# Fitting a nanobody to Csm2

A leucine juts from a helix of the target, the Lactobacillus CRISPR system Cms protein Csm2, offering a greasy spot among charged neighbours. The binder, a nanobody, starts with its CDR1 and CDR2 loops gathered around it.

Target: MAFQAGRNNNRNQEPVKHIAEGITVSFKPNSYVSEAEEVIKACKNELHFKVRKDEITYSQLRKILAMTSTIYDLANMGDVETALEKVQYFKIQLIYTAGRNEAMREFIDASRLVLICDLISKYAERNKPVRKKLIRLCKYMEALVAYFKYYGGKD

Starting binder: QVQLVETGGGLVQPGGSLRLSCTASGFTFRRTFDYWVRQAPGKGLEWLSEIVSGLGYISYADSVKGRFTISRDNAKNTLYLQMNSLQPDDTAVYFCAKFVSSYGSFGLPMEYWGQGTQVTVSS

The predicted pose of the binder on its target:
């Protein structure tokens, strides 16, 4: 049957707590910044930025943010096709990070970053405009990093 | 094993209405794109509408906007398409589909399709 994404290191423990279940992310122009704040507050309040031995750190979030700078530049220049290719690479890096770090997995799920990547790709496949969504993804990631620092996240 | 089953198709007069249902069974995924597609006789597939589970995104093709409404009942694991003001050009086999958006499909296919239900709009 299907395997759960990410491996549980202790199969005999209580069910994994998912902070994403208590968070709404619509990714709309008038809400995504406040949603970024709510994601970080949940990571702080529910997880203390940590799951078992794994932590959410500023260096990890900055690495993810750095990958969006190319997407942002390409979208602003109107090269949406190349920007979409970079979104696929960005998505794979998110999945890789979530597979290796349980705290980052909770953050990535709560922020809906993988789902947002797929939303953009699906809109493009259906000939819907995506340039503004590409830019918003990048700004959303900036907001997530900004709130992480604001709420006392560690390097 | 994940299965999608469409129901609610049939023969209807022009101007009439039908509601299609798509019930999913088997493994449940948290982050999916649930959508409707149709295929008219001799034509290719036409995407109609979708709901994205986990976000507040619902979208429609221009050809059906204002006449069709997509909705979902999570408790029943059922996707709906309410079709109003039906015209002969809406005659087609209607399929529901589910695309899995999470970290992978857990070894299963990432996209699932129903077998389709016939909708015929004719006097």
């Amino acid at each position: 049957m299907a395997f759960q994404a990410g491996r549980n290191n202790n199969r005999n423990q209580e069910p994994v707590k998912h902070i994403a279940e208590g968070i709404t992310v619509s990714f709309k122009p008038n809400s995504y910044v406040s949603e970024a704040e709510e994601v970080i507050k949940a990571c702080k309040n529910e997880l203390h930025f940590k799951v078992r031995k794994d932590e959410i750190t500023y260096s990890q979030l900055r690495k993810i943010l750095a990958m969006t700078s190319t997407i942002y530049d390409l979208a602003n220049m109107g090269d949406v096709e190349t920007a979409l290719e970079k979104v696929q690479y960005f998505k794979i890096q998110l999945i890789y990070t979530a597979g290796r770090n349980e705290a980052m997995r909770e953050f990535i799920d709560a922020s809906r970053l993988v789902l947002i990547c797929d939303l953009i790709s699906k809109y493009a496949e259906r000939n819907k405009p995506v340039r503004k969504k590409l830019i918003r993804l990048c700004k959303y990631m900036e907001a997530l990093v900004a709130y992480f620092k604001y709420y006392g996240g560690k390097d | 094993q994940v299965q999608l089953v469409e129901t609610g198709g049939g023969l209807v007069q022009p101007g009439g209405s039908l509601r299609l249902s798509c019930t999913a069974s088997g493994f449940t995924f948290r982050r999916t794109f649930d959508y409707w597609v149709r295929q008219a006789p001799g034509k290719g597939l036409e995407w109609l509408s979708e709901i994205v589970s986990g976000l507040g995104y619902i979208s429609y093709a221009d050809s059906v906007k204002g006449r069709f409404t997509i909705s979902r009942d999570n408790a029943k694991n059922t996707l709906y398409l309410q079709m109003n003001s039906l015209q002969p050009d809406d005659t087609a086999v209607y399929f529901c589909a589910k695309f899995v958006s999470s970290y992978g499909s857990f070894g299963l296919p990432m996209e699932y399709w129903g077998q389709g239900t016939q909708v015929t709009v004719s006097s």

All structures and outcomes here are computed, not measured. Each design adds swaps to the best binder so far, called the reference. Numbering runs sequentially along each chain, without an antibody scheme.

## Design 1

Q: Would E50Y help or hurt the predicted interaction?

A: Hurt, badly. Glu50 in CDR2 forms a salt bridge with target Arg126. Tyrosine cannot supply that negative charge, a likely cause, though the variant cannot be placed reliably on the target.

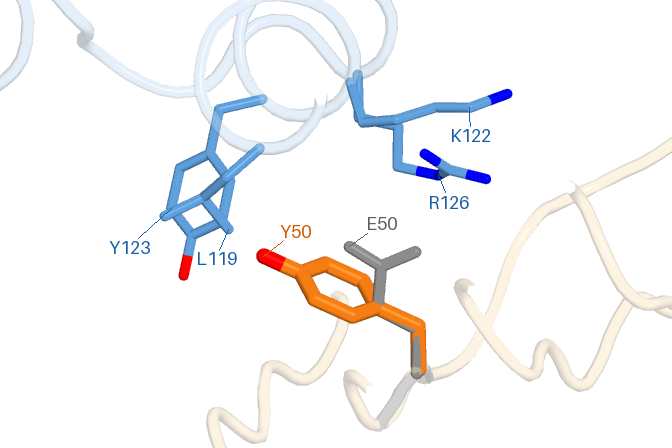
E50Y overlaid on the reference pose, with the old side chain gray, the new one orange, and target residues, including Tyr123 and Arg126, blue. These views use one predicted model apiece and draw its polar contacts as dashes; some don't hold up in repeat predictions, and the text doesn't count them.

## Design 2

Q: What verdict would you give V52W with S53L?

A: Unfavourable; predicted binding drops sharply. In CDR2, Val52 rests against target Leu115, while tryptophan also reaches Asp118, Leu119 and Lys122. Binder position 53 only grazes the target either way. Broader contact does not explain the loss, and neither swap is tested alone.

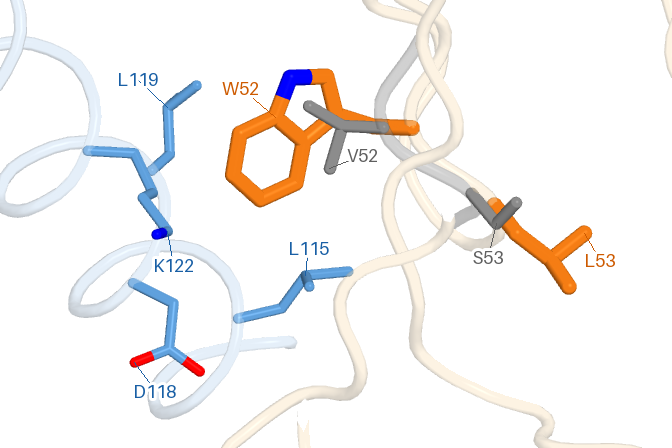
V52W and S53L beside target Leu115, Asp118, Leu119 and Lys122.

## Design 3

Q: Is R31K positive, negative or null for predicted affinity?

A: Strongly negative. This CDR1 lysine keeps arginine's salt bridge to target Asp109 and its contact with Leu115, but no longer lies against Arg112. Binder Arg30 also loses its bridge to target Asp109. Preserving charge apparently does not preserve the fit.

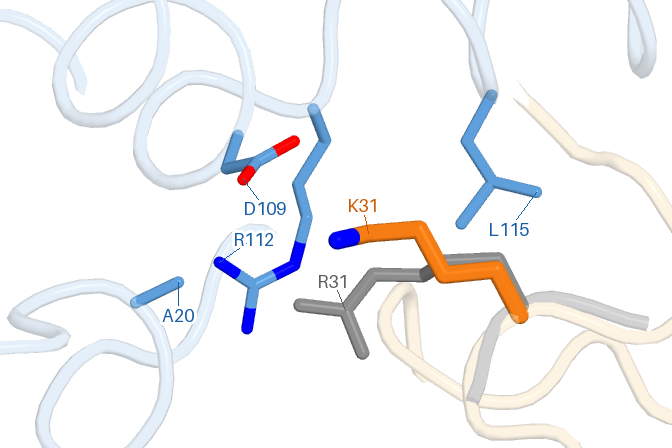
R31K near target Asp109, Arg112 and Leu115.

## Design 4

Q: I need a binder at least as good as the reference. Does F33V clear that bar?

A: No, it is predicted to fall far short. Phe33 in CDR1 covers target Leu115, Asp118, Leu119 and Lys122; valine merely brushes Leu119, probably leaving a gap. Binder Tyr35 gains contacts, but binder Tyr57 loses its hydrogen bond to the target backbone.

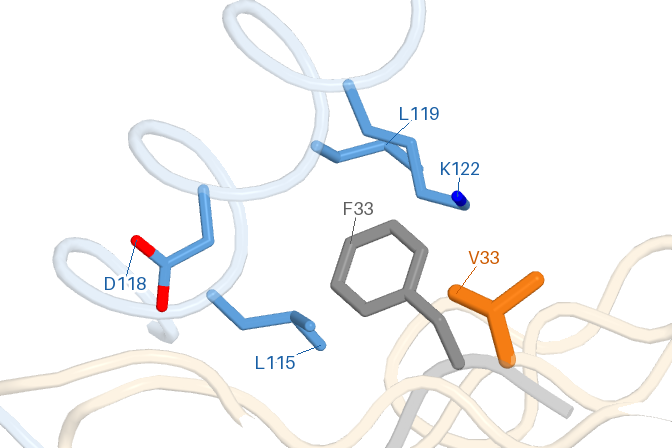
F33V facing target Leu115, Asp118, Leu119 and Lys122.

## Design 5

Q: Would S101Q help or hurt the modelled interaction?

A: Hurt. Ser101 in CDR3 hydrogen-bonds to target Asp118. The longer glutamine instead touches target Leu115 and bonds to its backbone, apparently a poor exchange for a charged partner.

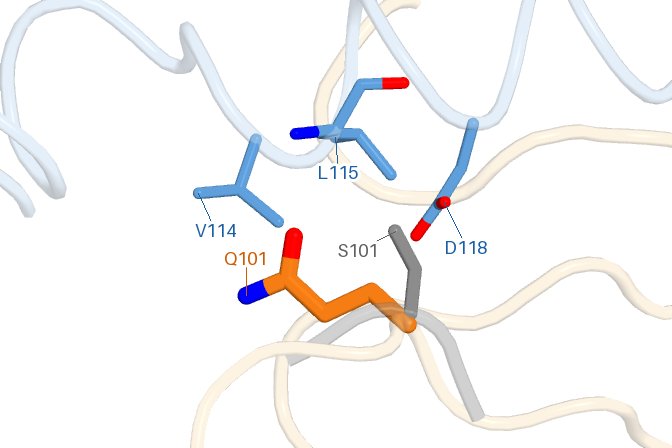
S101Q beside target Val114, Leu115 and Asp118.

## Design 6

Q: What is your verdict on F99Y?

A: Unfavourable; computed binding goes down. Phe99 in CDR3 lies against target Lys122, and tyrosine adds contact with target Asp118. Its hydroxyl gains no hydrogen bond to the target, so it may shed water without compensation.

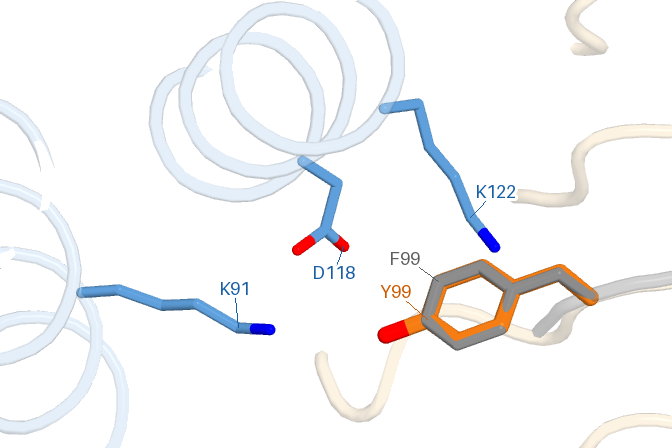
F99Y near target Lys91, Asp118 and Lys122.

## Design 7

Q: How would you rate E50A with S59F for affinity?

A: Strongly negative, by prediction. In CDR2, alanine removes the charge that pairs with target Arg126, while phenylalanine replaces a serine that skims target Tyr123. No dependable pose emerges. The missing salt bridge echoes E50Y, but either swap could contribute.

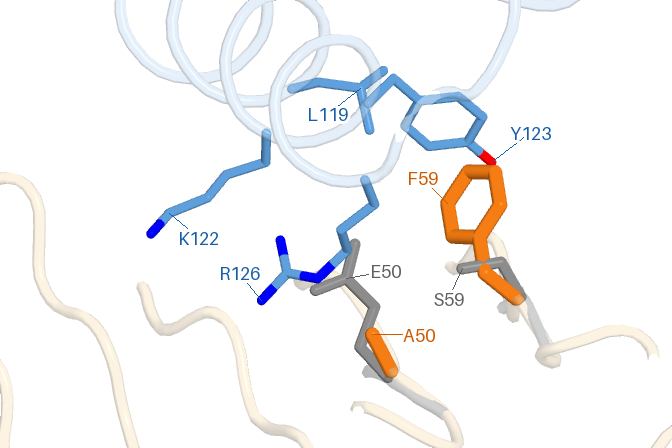
E50A and S59F overlaid on the reference pose near target Tyr123 and Arg126.

## Design 8

Q: Is the F99P variant at least as good as the reference?

A: No, its predicted binding is far weaker. Proline removes the aromatic ring lying against target Lys122 and restricts the backbone, which might distort CDR3. Without a trustworthy pose, that remains conjecture.

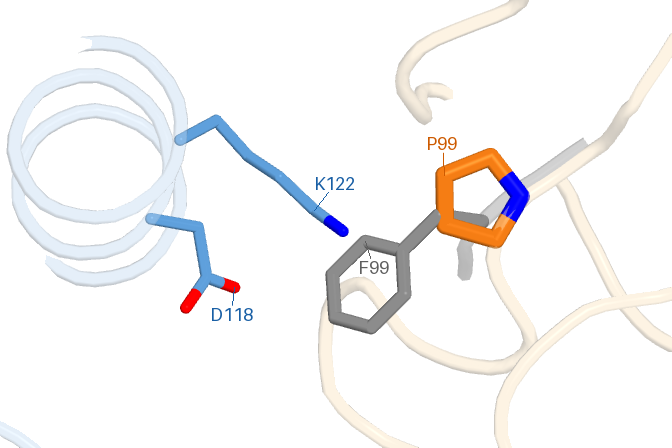
F99P overlaid on the reference pose beside target Asp118 and Lys122.

## Design 9

Q: Would R31Y help or hurt the predicted interaction?

A: Help, and this becomes the reference. Arg31 pairs with target Asp109 but sits close to the target's positive Arg112. Tyrosine hydrogen-bonds to that aspartate and still rests against target Arg112 and Leu115, plausibly keeping the fit without the repulsion. Elsewhere, binder Ser102 gains hydrogen bonds to target Lys91 and Asp118.

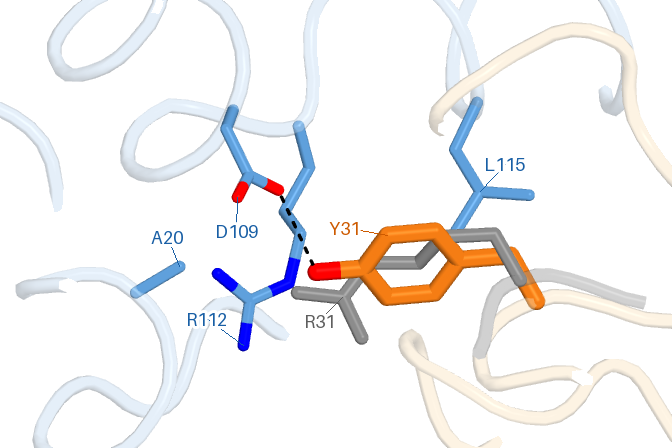
R31Y among target Asp109, Arg112 and Leu115.

## Design 10

Q: What verdict does G104D earn?

A: Favourable; predicted binding goes up, and the swap joins R31Y in the reference. Neither glycine nor aspartate at this CDR3 position touches the target consistently. Binder Arg30, Val52 and Ser102 gain contacts, so the effect may be indirect.

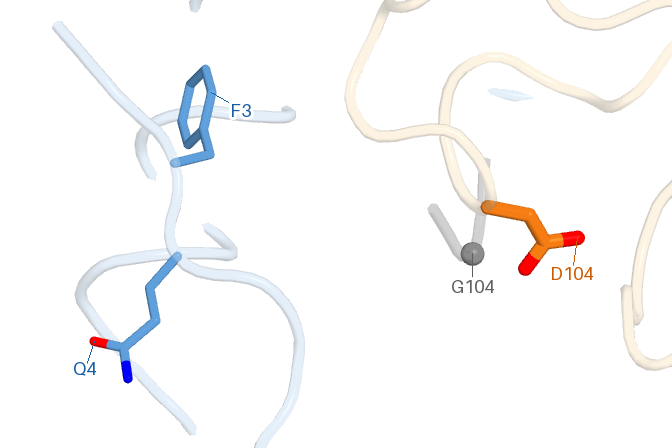
G104D with target Phe3 and Gln4.

## Design 11

Q: Is S59N positive, negative or null for computed affinity?

A: Null, most likely, so the reference stands. Where serine hardly reaches target Tyr123, asparagine hydrogen-bonds to it. Losses elsewhere, including the backbone bond from binder Tyr60 to target Lys128, may cancel that gain.

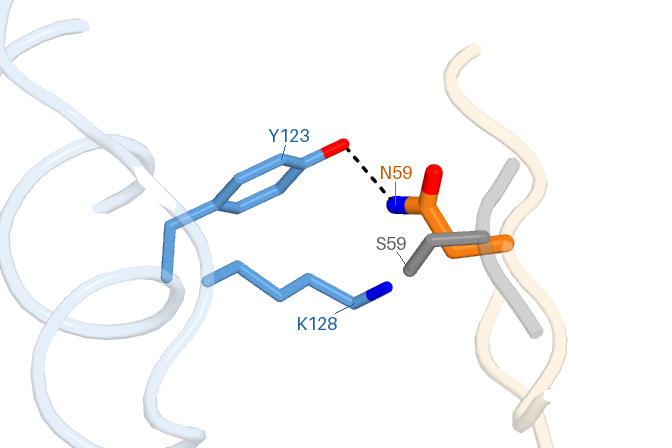
S59N beside target Tyr123 and Lys128.

## Design 12

Q: Does S101L clear the bar set by the reference?

A: No, it is predicted to miss by a wide margin. Leucine presses against target Leu115 and Asp118 but cannot make serine's hydrogen bond to the aspartate. Together with S101Q, this suggests that the spot suits a small polar side chain.

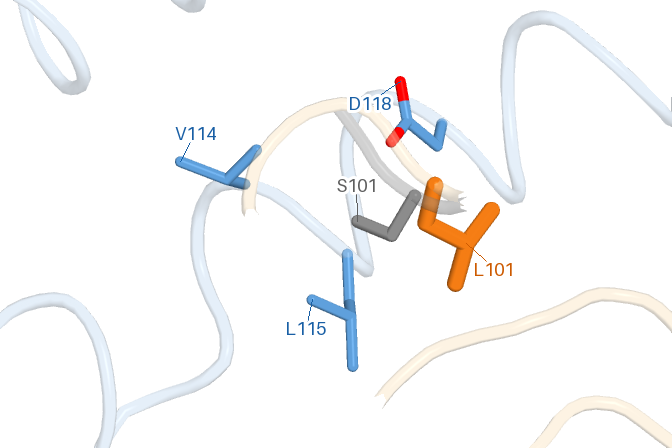
S101L near target Val114, Leu115 and Asp118.

## Design 13

Q: Would V52I with Y103V help or hurt?

A: Hurt, according to the prediction. Isoleucine only brushes target Leu115, where valine sits snugly. In CDR3, Tyr103 spans target Ile108, Asp109 and Val114, whereas its smaller replacement reaches only Val114. Either loss of packing could matter.

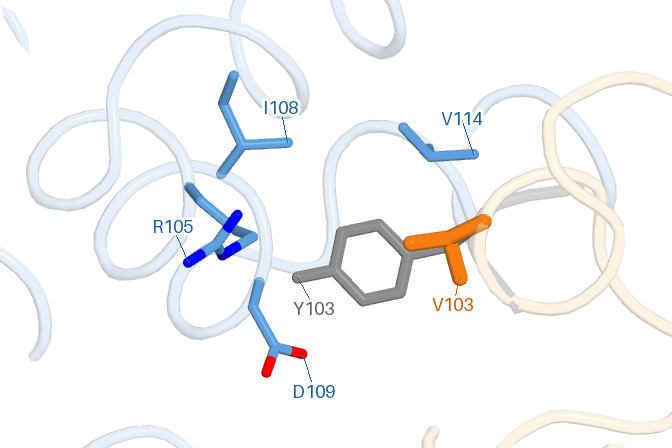
Y103V beside target Ile108, Asp109 and Val114.

## Design 14

Q: What verdict would you give Y31F with S59R?

A: Unfavourable; modelled binding falls steeply. Phenylalanine keeps tyrosine's packing but loses the hydrogen bond to target Asp109. Binder Arg59 settles against target Tyr123, bringing positive charge near target Lys128 and Lys133. Both changes look costly, but their effects cannot be separated.

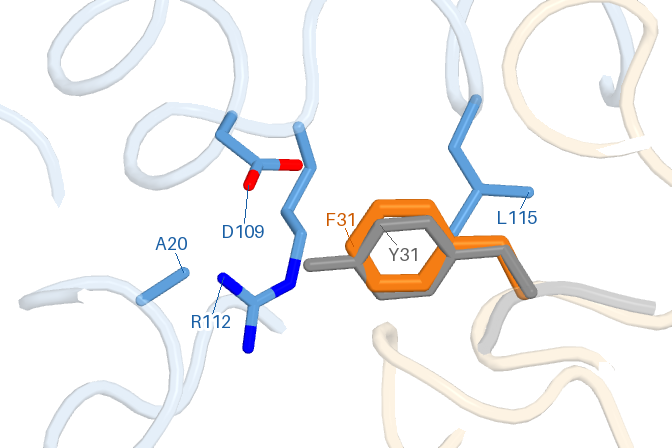
Y31F among target Asp109, Arg112 and Leu115.

## Design 15

Q: How does G54D rate for predicted affinity?

A: About null, and it is not carried forward. Gly54 in CDR2 hydrogen-bonds through its backbone to target Arg112. Aspartate makes a salt bridge there instead and touches target Leu115, while binder Trp47 loses contact with target Lys128. The trade appears even.

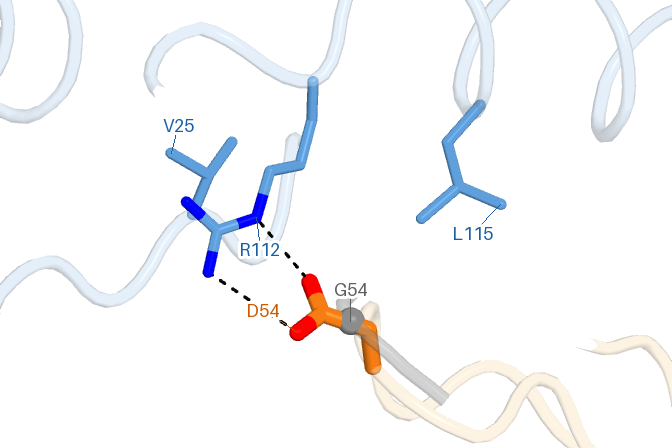
G54D near target Val25, Arg112 and Leu115.

## Design 16

Q: I need to match or beat the reference. Does L55Q manage it?

A: No, predicted binding falls short. Leu55 in CDR2 nestles among target Val25, Arg112, Leu115, Ile116 and Leu119. Glutamine bonds to the backbone of target Val25 but gives up most of that packing, probably being too polar for this largely greasy patch.

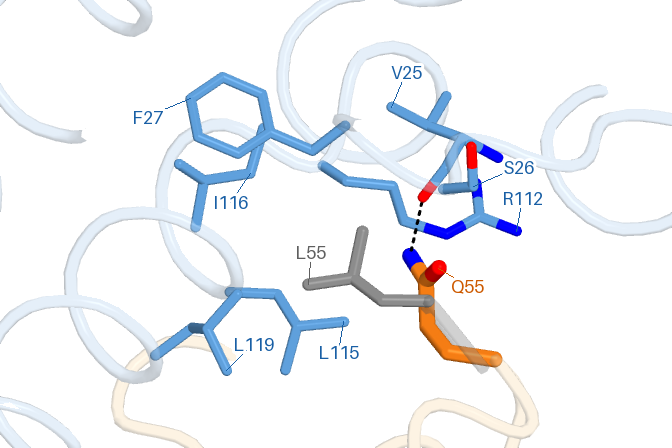
L55Q among target Val25, Leu115, Ile116 and Leu119.

## Design 17

Q: Would Y57D with S102G help or hurt the predicted interaction?

A: Help, and both swaps enter the reference. Tyr57 in CDR2 spreads over the target's Ser26 to Lys28 loop, hydrogen-bonding to its backbone and to target Arg136. Aspartate exchanges those bonds for a salt bridge with target Lys28 and a hydrogen bond to Tyr123. In CDR3, Gly102 loses serine's side-chain bonds to target Lys91 and Asp118 but keeps the backbone bond to Asp118. Better charge matching is a plausible reason, though neither swap can take sole credit.

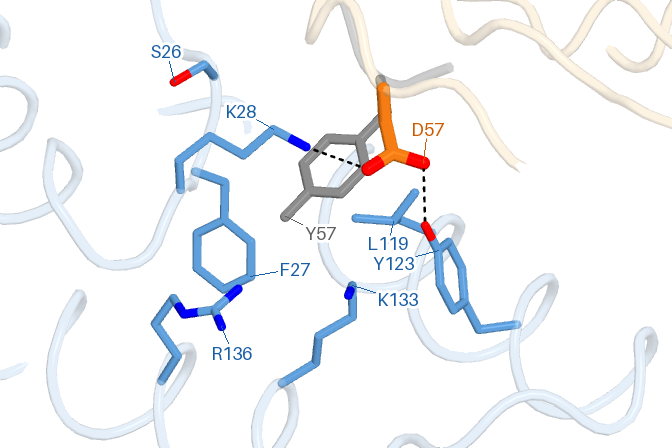
Y57D beside target Phe27, Lys28, Tyr123 and Arg136.

## The resulting binder

Design 17 is the best overall. It carries R31Y, Y57D, S102G and G104D, and is predicted to bind far better than the start, with a confidently modelled interface.

Final binder: QVQLVETGGGLVQPGGSLRLSCTASGFTFRYTFDYWVRQAPGKGLEWLSEIVSGLGDISYADSVKGRFTISRDNAKNTLYLQMNSLQPDDTAVYFCAKFVSGYDSFGLPMEYWGQGTQVTVSS

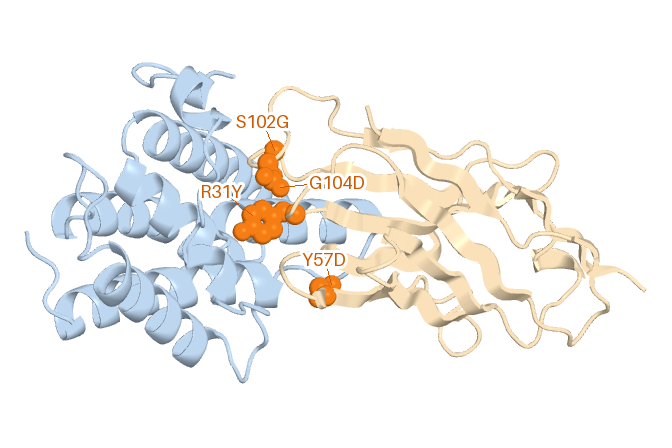
The final complex, with the target pale blue, the binder pale orange, and side chains that differ from the start as orange spheres.

## What this target wants

The predictions favour hydrophobic cover for the target helix bearing Leu115, Leu119 and Lys122. The binder supplies it with phenylalanine rings at 33 and 99 and leucine at 55, supported by valine at 52.

Around that core, they favour well-matched polar groups on the binder: glutamate at 50 for target Arg126, tyrosine at 31 for target Asp109 and Arg112, and a small serine at 101 for target Asp118. Aspartate at 57, facing target Lys28, does well when paired with glycine at 102. Aspartate at 104 helps without a steady partner.

The predictions argue against shrinking the core side chains or making them more polar, removing the acid at 50, enlarging position 101, or placing lysine at 31. Extra bulk at 52, a smaller residue at 103 and positive charge at 59 are also suspect, though each is tested only alongside another swap. A new hydrogen bond or salt bridge is no guarantee of better predicted binding, so weigh it against the contacts it displaces.